Reading the Interface of a Minibinder on an NTR Domain Protein

The surface that the binder covers is made mostly of loops, with some helix alongside, and it mixes exposed backbone, nonpolar side chains and charges of both signs. It belongs to an NTR domain-containing protein from Cytophagales, and the sequence shown may be just one domain.

Target: MKHLLFIIPFLSFANQDFFCSCVYQKLDKHIKDTNAILIGDVISSKEVTGRMYIRYEYIVKVKHYYKARQVEKVVKVVSGAGGGDCGYPFRVGKRYIIFGSTSSLTKGSTLPANTFYTSICDATSPFDAEMQQKLDKRLVRKHP

Starting binder, 72 residues: QIIIHASSNFLYVIAGGKEYPFPLRDSFKEAFKLLKKFKKKYNNDDDDDDDDDLHRFLRKQLEVRSKQLLAQ

Predicted starting complex, target first:
């Protein structure tokens, strides 16, 4: 009762806003739970439009990995449009640290090889040397 | 468990079954202080690396949402 009443009024007040909810997690938890961790440059983006959703597919040239099943020079990173789907807003021509999942947005499906999903709730961020140092202390670089 | 729930105008810290609203602008210091309090309470962890993780988490959430406001 109280949870439903609290949620219902909140949703009514914010029905024009998009919502994205992220659970805070420490870096070590992200490392443990994420299938792939890499640093790479975003080369291009492509909007993929469905009837009920928009997604972006980014081509990423990998500088190196910290965690990966396979070490490929080029990967595809998929994310949402932003807002309620928690999409990560990559910019073409910029470098990122990417924490990627091999699970599709559809529960129970695995993404194609060399394709990863990420969101603003993952530890994905613009490249910075301090985060690279934190990753270097925990993991070994793997070069494609 | 600590959750950040965000709208185009507010960031909400959700913990202990309550919501704590912060405007997206000029709220980093107050929101960070609250998040550190809850991190200590629920995670019982005072490591400086954990504070940096929390700082990065909050900064990303505020920065991404603030840029969405500017795009309107």
């Amino acid at each position: 009762m109280k949870h439903l009443l609290f949620i219902i009024p909140f949703l009514s007040f914010a029905n024009q806003d998009f919502f994205c909810s992220c659970v805070y997690q420490k870096l070590d938890k992200h490392i443990k739970d994420t299938n792939a961790i890499l640093i790479g440059d975003v080369i291009s983006s492509k909007e993929v439009t469905g009837r009920m959703y928009i997604r972006y597919e980014y081509i990423v040239k990998v500088k190196h990995y910290y965690k990966a099943r396979q070490v490929e020079k080029v990967v595809k990173v998929v994310s949402g449009a932003g807002g309620g789907d928690c999409g990560y807003p990559f910019r073409v021509g910029k470098r990122y640290i990417i924490f990627g999942s091999t699970s599709s947005l559809t529960k129970g499906s695995t993404l194609p090889a060399n394709t990863f999903y990420t969101s603003i709730c993952d530890a994905t961020s613009p490249f910075d040397a301090e985060m690279q140092q934190k990753l270097d202390k925990r993991l070994v670089r793997k070069h494609p | 468990q600590i959750i950040i729930h965000a709208s185009s105008n507010f960031l909400y810290v959700i913990a202990g079954g309550k919501e704590y609203p912060f405007p997206l602008r000029d709220s980093f210091k107050e929101a960070f202080k609250l998040l550190k309090k809850f991190k200590k309470k629920y995670n019982n962890d005072d490591d400086d690396d954990d504070d940096d993780d929390l700082h990065r988490f909050l900064r990303k959430q505020l920065e991404v949402r603030s840029k969405q406001l500017l795009a309107q």

All structures and outcomes here are computational predictions, and none comes from an assay. At the start, the binder's first strand pairs with the backbone of target C20, C22 and Y24, while its second helix runs from target K134 past Y24 to I120. Each step makes one or more swaps in the baseline, the best binder so far.

Problem. What does K39R/D52E do, with one swap in the first helix and one in the second?

Solution. Predicted binding is weaker, and the baseline stays. Binder K39 rests against target Y24, whereas arginine finds no lasting partner. E52 keeps the salt bridge to target K134 and no longer sits close to the like charge of target E130, but binder R56 loses its own bridge to E130. Both swaps preserve charge, so side-chain shape and reach may matter here, though neither can be blamed alone.

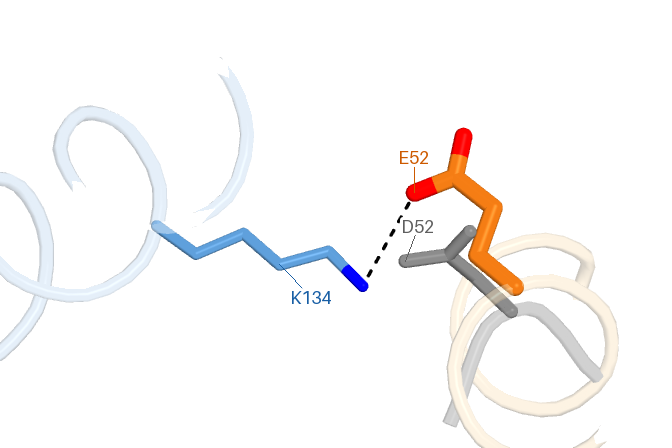
D52E beside target K134, with the old side chain gray, the new one orange and the target's residues blue. These views use one predicted model apiece and draw its polar contacts as dashes; the text goes by what most predictions agree on, which may be fewer bonds.

Problem. How does I2L fare in the loop before the first strand?

Solution. Predicted affinity is about the same, so the swap is not kept. The backbone hydrogen bond to target Y24 survives, as it needs no particular side chain. Leucine adds packing on Y24 and binder Q61 meets target C22, while binder D49 loses its salt bridge to target R138. These changes may offset one another.

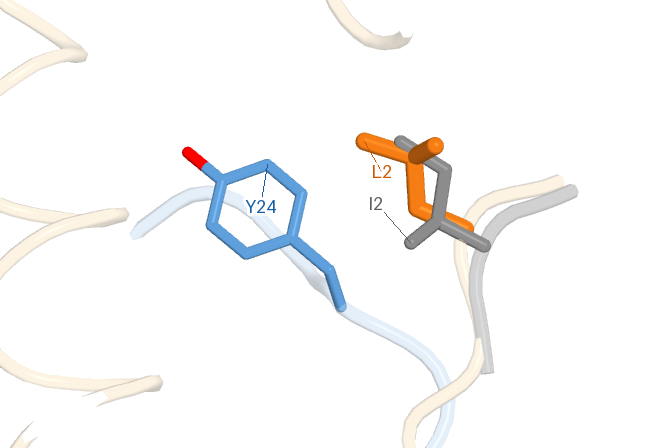
I2L beside target Y24.

Problem. What follows from D45W, in the loop between the helices?

Solution. The variant is inferior by the score and is set aside. Binder D45 forms a salt bridge with target K26, but tryptophan has no charge and only grazes target Y24 and K26. Binder D50 also loses its backbone hydrogen bond to Y24. The larger surface apparently fails to replace a charge pair.

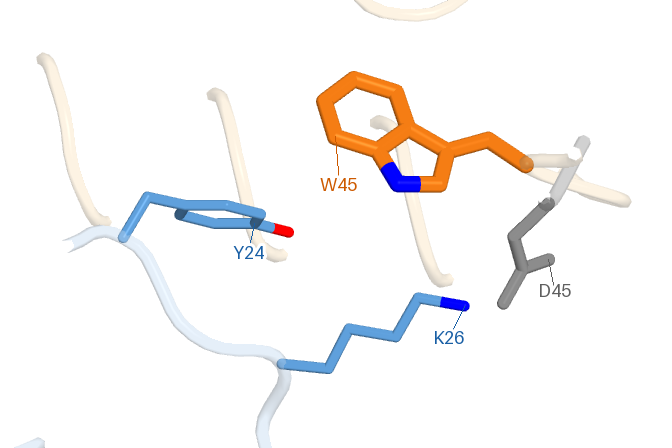
D45W with target Y24 and K26.

Problem. What about I4V/D52W, in the first strand and second helix?

Solution. Predicted binding is essentially unchanged, and the baseline stands. V4 keeps the backbone bond to target C22 and adds side-chain contact with it. W52 gives up the salt bridge to target K134, but lies against target E130, M131 and K134 and donates a hydrogen bond to E130, where aspartate faced a like charge. Binder D49 gains a bridge to K134, while binder D45 and D53 lose theirs. This looks like an even trade.

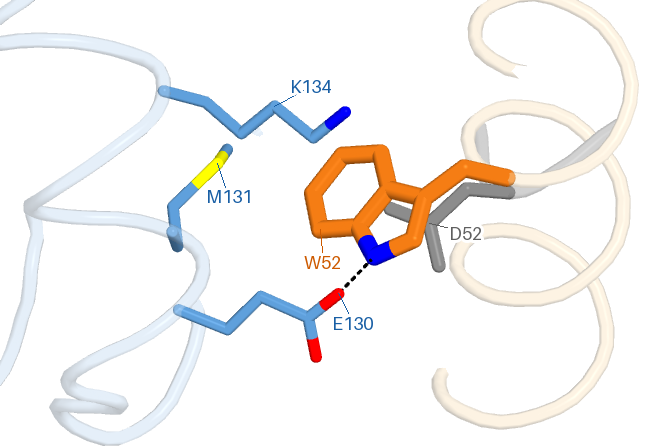
D52W with target E130, M131 and K134.

Problem. What happens with R56Q/F57Y, neighbours in the second helix?

Solution. Predicted affinity decreases sharply, and both swaps are dropped. Binder R56 bridges target D128 and E130 and lies on M131; glutamine offers only hydrogen bonds to target D128 and K134. Binder F57 covers target C22, V23 and Y24, while tyrosine retains only Y24. Lost charge pairing and an extra hydroxyl at a largely nonpolar site are both plausible causes.

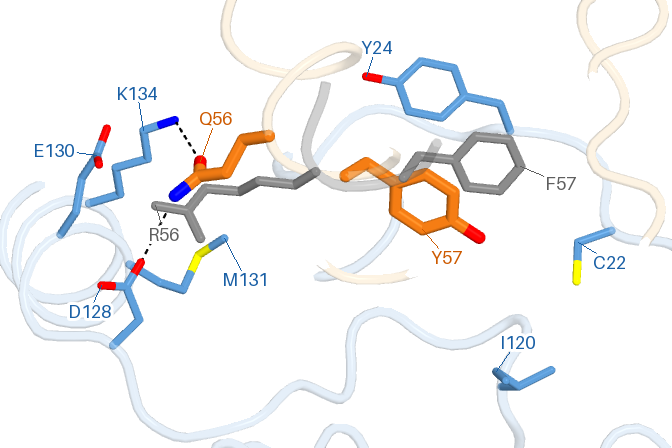
R56Q/F57Y among target C22, Y24, I120, D128, E130, M131 and K134.

Problem. How does I4L/Q68N compare, changing the first strand and the far end of the second helix?

Solution. Predicted binding is weaker, so the baseline is retained. L4 keeps the backbone bond to target C22. Binder Q68 brushes target F18, G82 and G83, and the shorter asparagine brushes only the glycines. Such small differences do not explain the result.

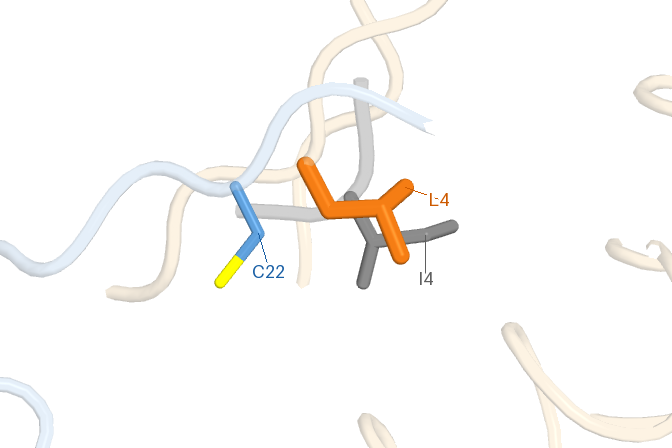
I4L beside target C22.

Problem. What comes of N9G/Q68E, in the loop after the first strand and in the second helix?

Solution. Predicted affinity increases, and this becomes the baseline. E68 settles against target G82 and hydrogen-bonds to the backbone of G83, where glutamine made only glancing contact. A carboxylate is a good acceptor for exposed backbone NH groups. Binder Q61 gains contact with target C22, although binder H5 and A6 lose hydrogen bonds to target S21 and C20. Position 9 has no stable contact either way, but glycine may ease the turn, so the credit stays with the pair.

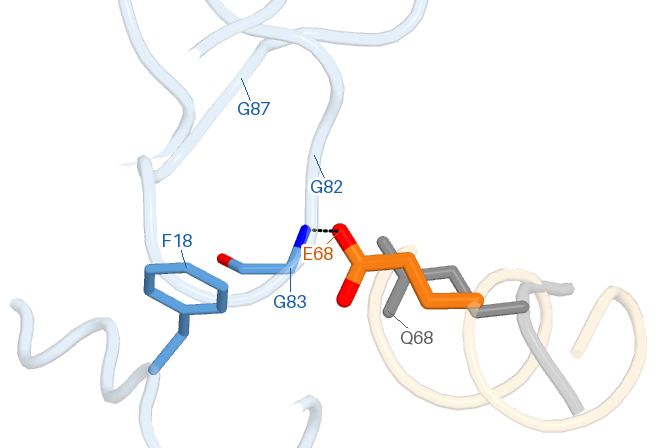
Q68E with target F18, G82, G83 and G87.

Problem. What is the effect of D53E, one extra methylene in the second helix?

Solution. By the score it is inferior, and aspartate stays. Binder D53 touches target Y24 and L27, hydrogen-bonds to the L27 backbone and forms a salt bridge with target K134. Glutamate keeps the L27 contacts but loses both Y24 and K134. The shorter side chain seems to place its charge where it can serve several partners at once.

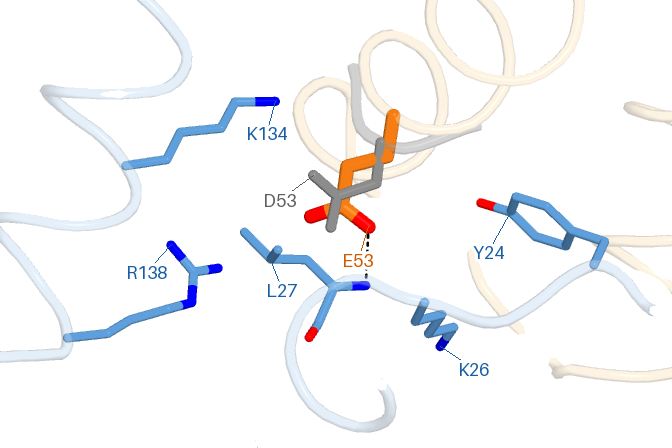
D53E with target Y24, K26, L27, K134 and R138.

Problem. Where does H5R/V64A lead, with swaps in the first strand and second helix?

Solution. Predicted binding is much weaker, and neither is carried forward. Binder H5 lies against target S21, while arginine contacts target F19 instead. A64 still reaches target P89 and I120, but with two fewer carbons than valine it probably fills that nonpolar spot less well. Either swap could be responsible.

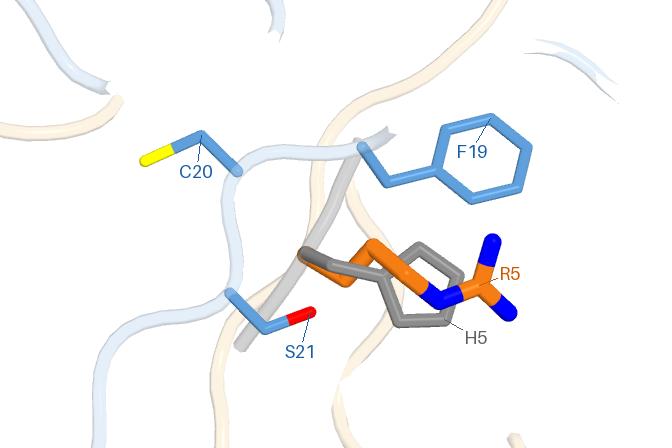
H5R with target F19, C20 and S21.

Problem. What does D50Y do near the start of the second helix?

Solution. Predicted affinity decreases, leaving the baseline in place. Binder D50 makes a salt bridge with target K26 and a backbone hydrogen bond to target Y24. Tyrosine leans on both residues but makes neither bond. As at binder position 45, an acid appears to suit K26 better than an aromatic ring.

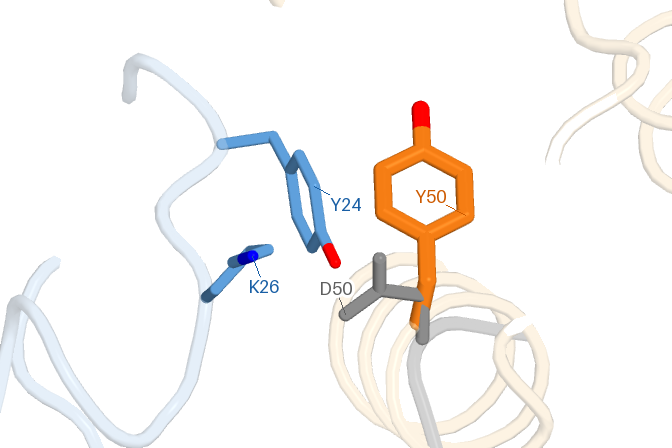
D50Y with target Y24 and K26.

Problem. How does S8G fare, next to binder G9 in the loop?

Solution. It is superior by the score and joins the baseline. Neither the serine in this background nor the glycine holds a lasting contact with the target, so contacts cannot explain the gain. Glycine allows backbone angles that other residues disfavor, which may help the turn position the first strand.

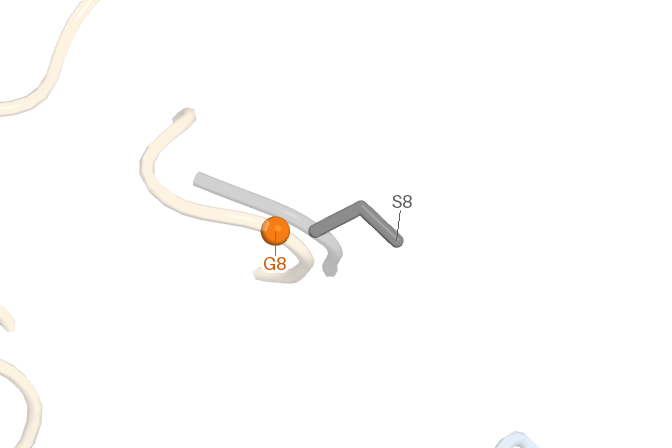
S8G, with no target residue close enough to be drawn.

Problem. What results from H5F/R65Q, in the first strand and second helix?

Solution. Predicted affinity decreases steeply, and the pair is discarded. F5 touches target F19 and S21, just as histidine does. Q65 keeps arginine's packing and hydrogen bond at target C20 and adds contact with target I120. The contacts leave the drop unexplained, although the pair does remove a polar ring and a positive charge.

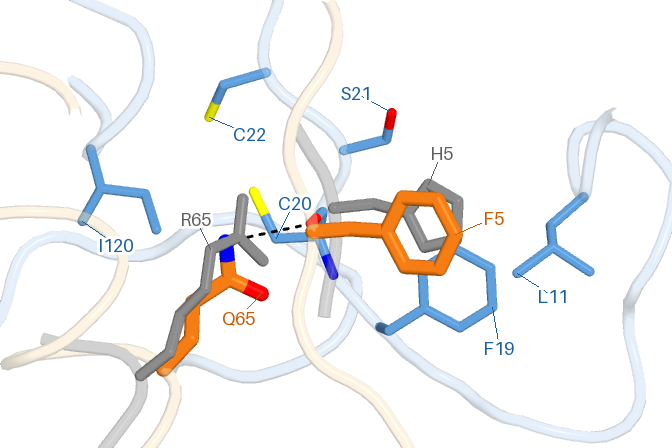
H5F/R65Q with target L11, F19, C20, S21, C22 and I120.

Problem. What about K67E/E68I, side by side late in the second helix?

Solution. Predicted binding is far weaker, so the baseline holds. Binder K67 has no regular partner, and glutamate there only skims target P89 and R91. I68 still meets target G82, but its hydrocarbon side chain cannot hydrogen-bond to the G83 backbone. Binder R65 also shifts its packing from target C20 to I120. The lost bond is a likely cause, though this step alone cannot separate the swaps.

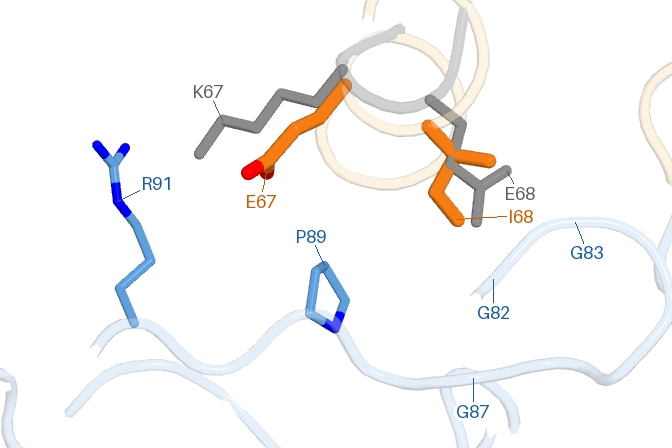
K67E/E68I with target G82, G83, G87, P89 and R91.

Problem. What happens with F57W/Q61S, one turn apart in the second helix?

Solution. The design is greatly inferior by the score and is not kept. In the baseline, binder F57 covers target C22, V23 and Y24, and binder Q61 touches C22 and hydrogen-bonds to the backbone of target I120. The variant cannot be placed reliably on the target, so its contacts are unknown. Tryptophan may be too bulky, serine too short, or both.

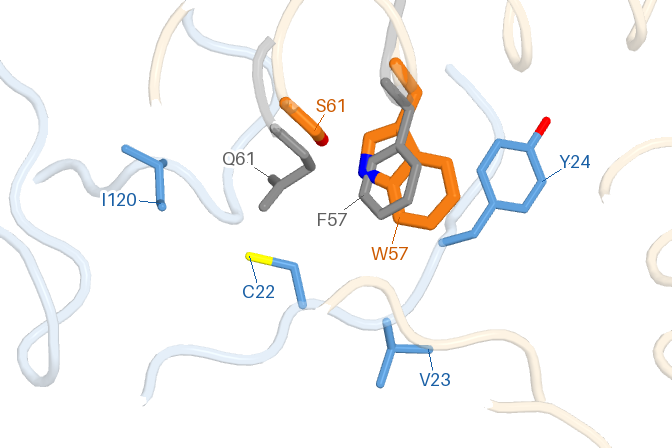
F57W/Q61S with target C22, V23, Y24 and I120.

Problem. What does K67E do by itself?

Solution. Predicted affinity hardly moves, and lysine stays. Neither side chain engages the target consistently. Since this charge reversal is tolerated alone, the large loss with K67E/E68I points to E68I, or to its combination with K67E, supporting a role for the bond to target G83.

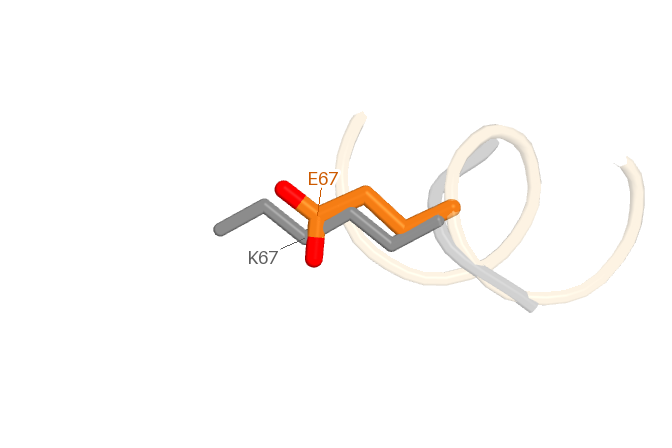
K67E, with no target residue near enough to be drawn.

Problem. How does K37L fare in the first helix?

Solution. Predicted binding is much weaker, and the swap is rejected. Position 37 makes no steady target contact with either residue, yet binder I2 and D53 lose packing on target Y24, and binder F57 loses target V23. New backbone hydrogen bonds from binder D49 and L54 apparently do not compensate. The swap may act indirectly, by changing how the binder's helices sit.

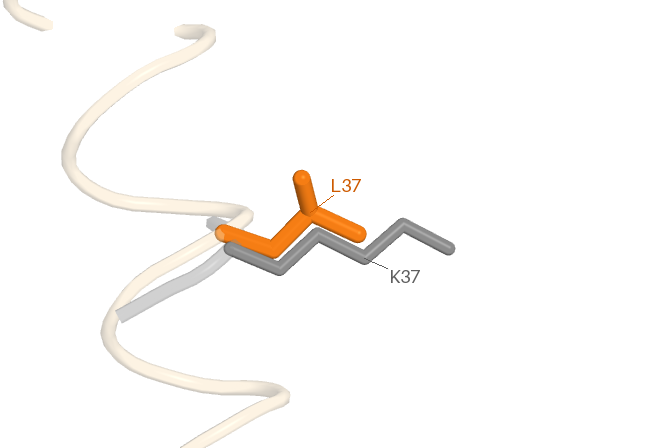
K37L, with no target residue within drawing range.

The best design overall carries S8G/N9G/Q68E. It is far superior to the start by the score, and its interface is predicted with confidence.

Final binder: QIIIHASGGFLYVIAGGKEYPFPLRDSFKEAFKLLKKFKKKYNNDDDDDDDDDLHRFLRKQLEVRSKELLAQ

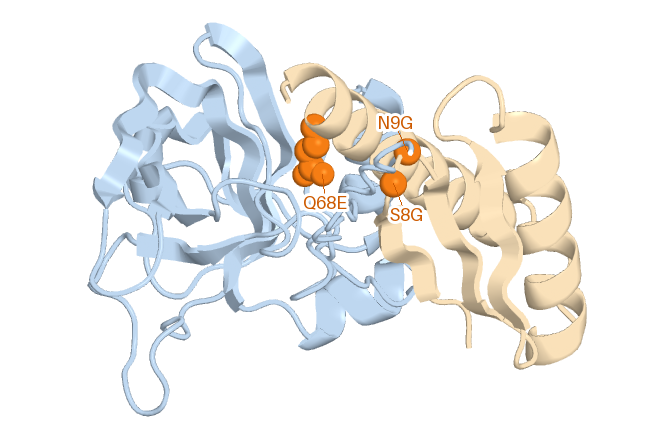
The whole final complex, with the target pale blue, the binder pale orange and the side chains that differ from the start as orange spheres.

The predictions favor a binder whose backbone pairs with target C22 and Y24 through positions 4 and 2, followed by histidine at 5 against target F19 and S21 and glycines at 8 and 9. Along the second helix, they favor F57 over target C22 to Y24, V64 against target P89 and I120, and polar side chains that reach target backbone: K60 to I120, D122 and T124, Q61 to I120, R65 to C20 and E68 to G83. Much of this rests on paired swaps, and K60 is never varied.

On the charged side, the predictions favor acids at binder 45 and 50 near target K26, the short aspartate at 53 between target L27 and K134, and arginine at 56 for target D128 and E130. They disfavor aromatics in place of the acids near K26, a longer acid at 53, a hydrophobic residue at 68 and leucine in place of K37, even though that lysine has no steady partner on the target.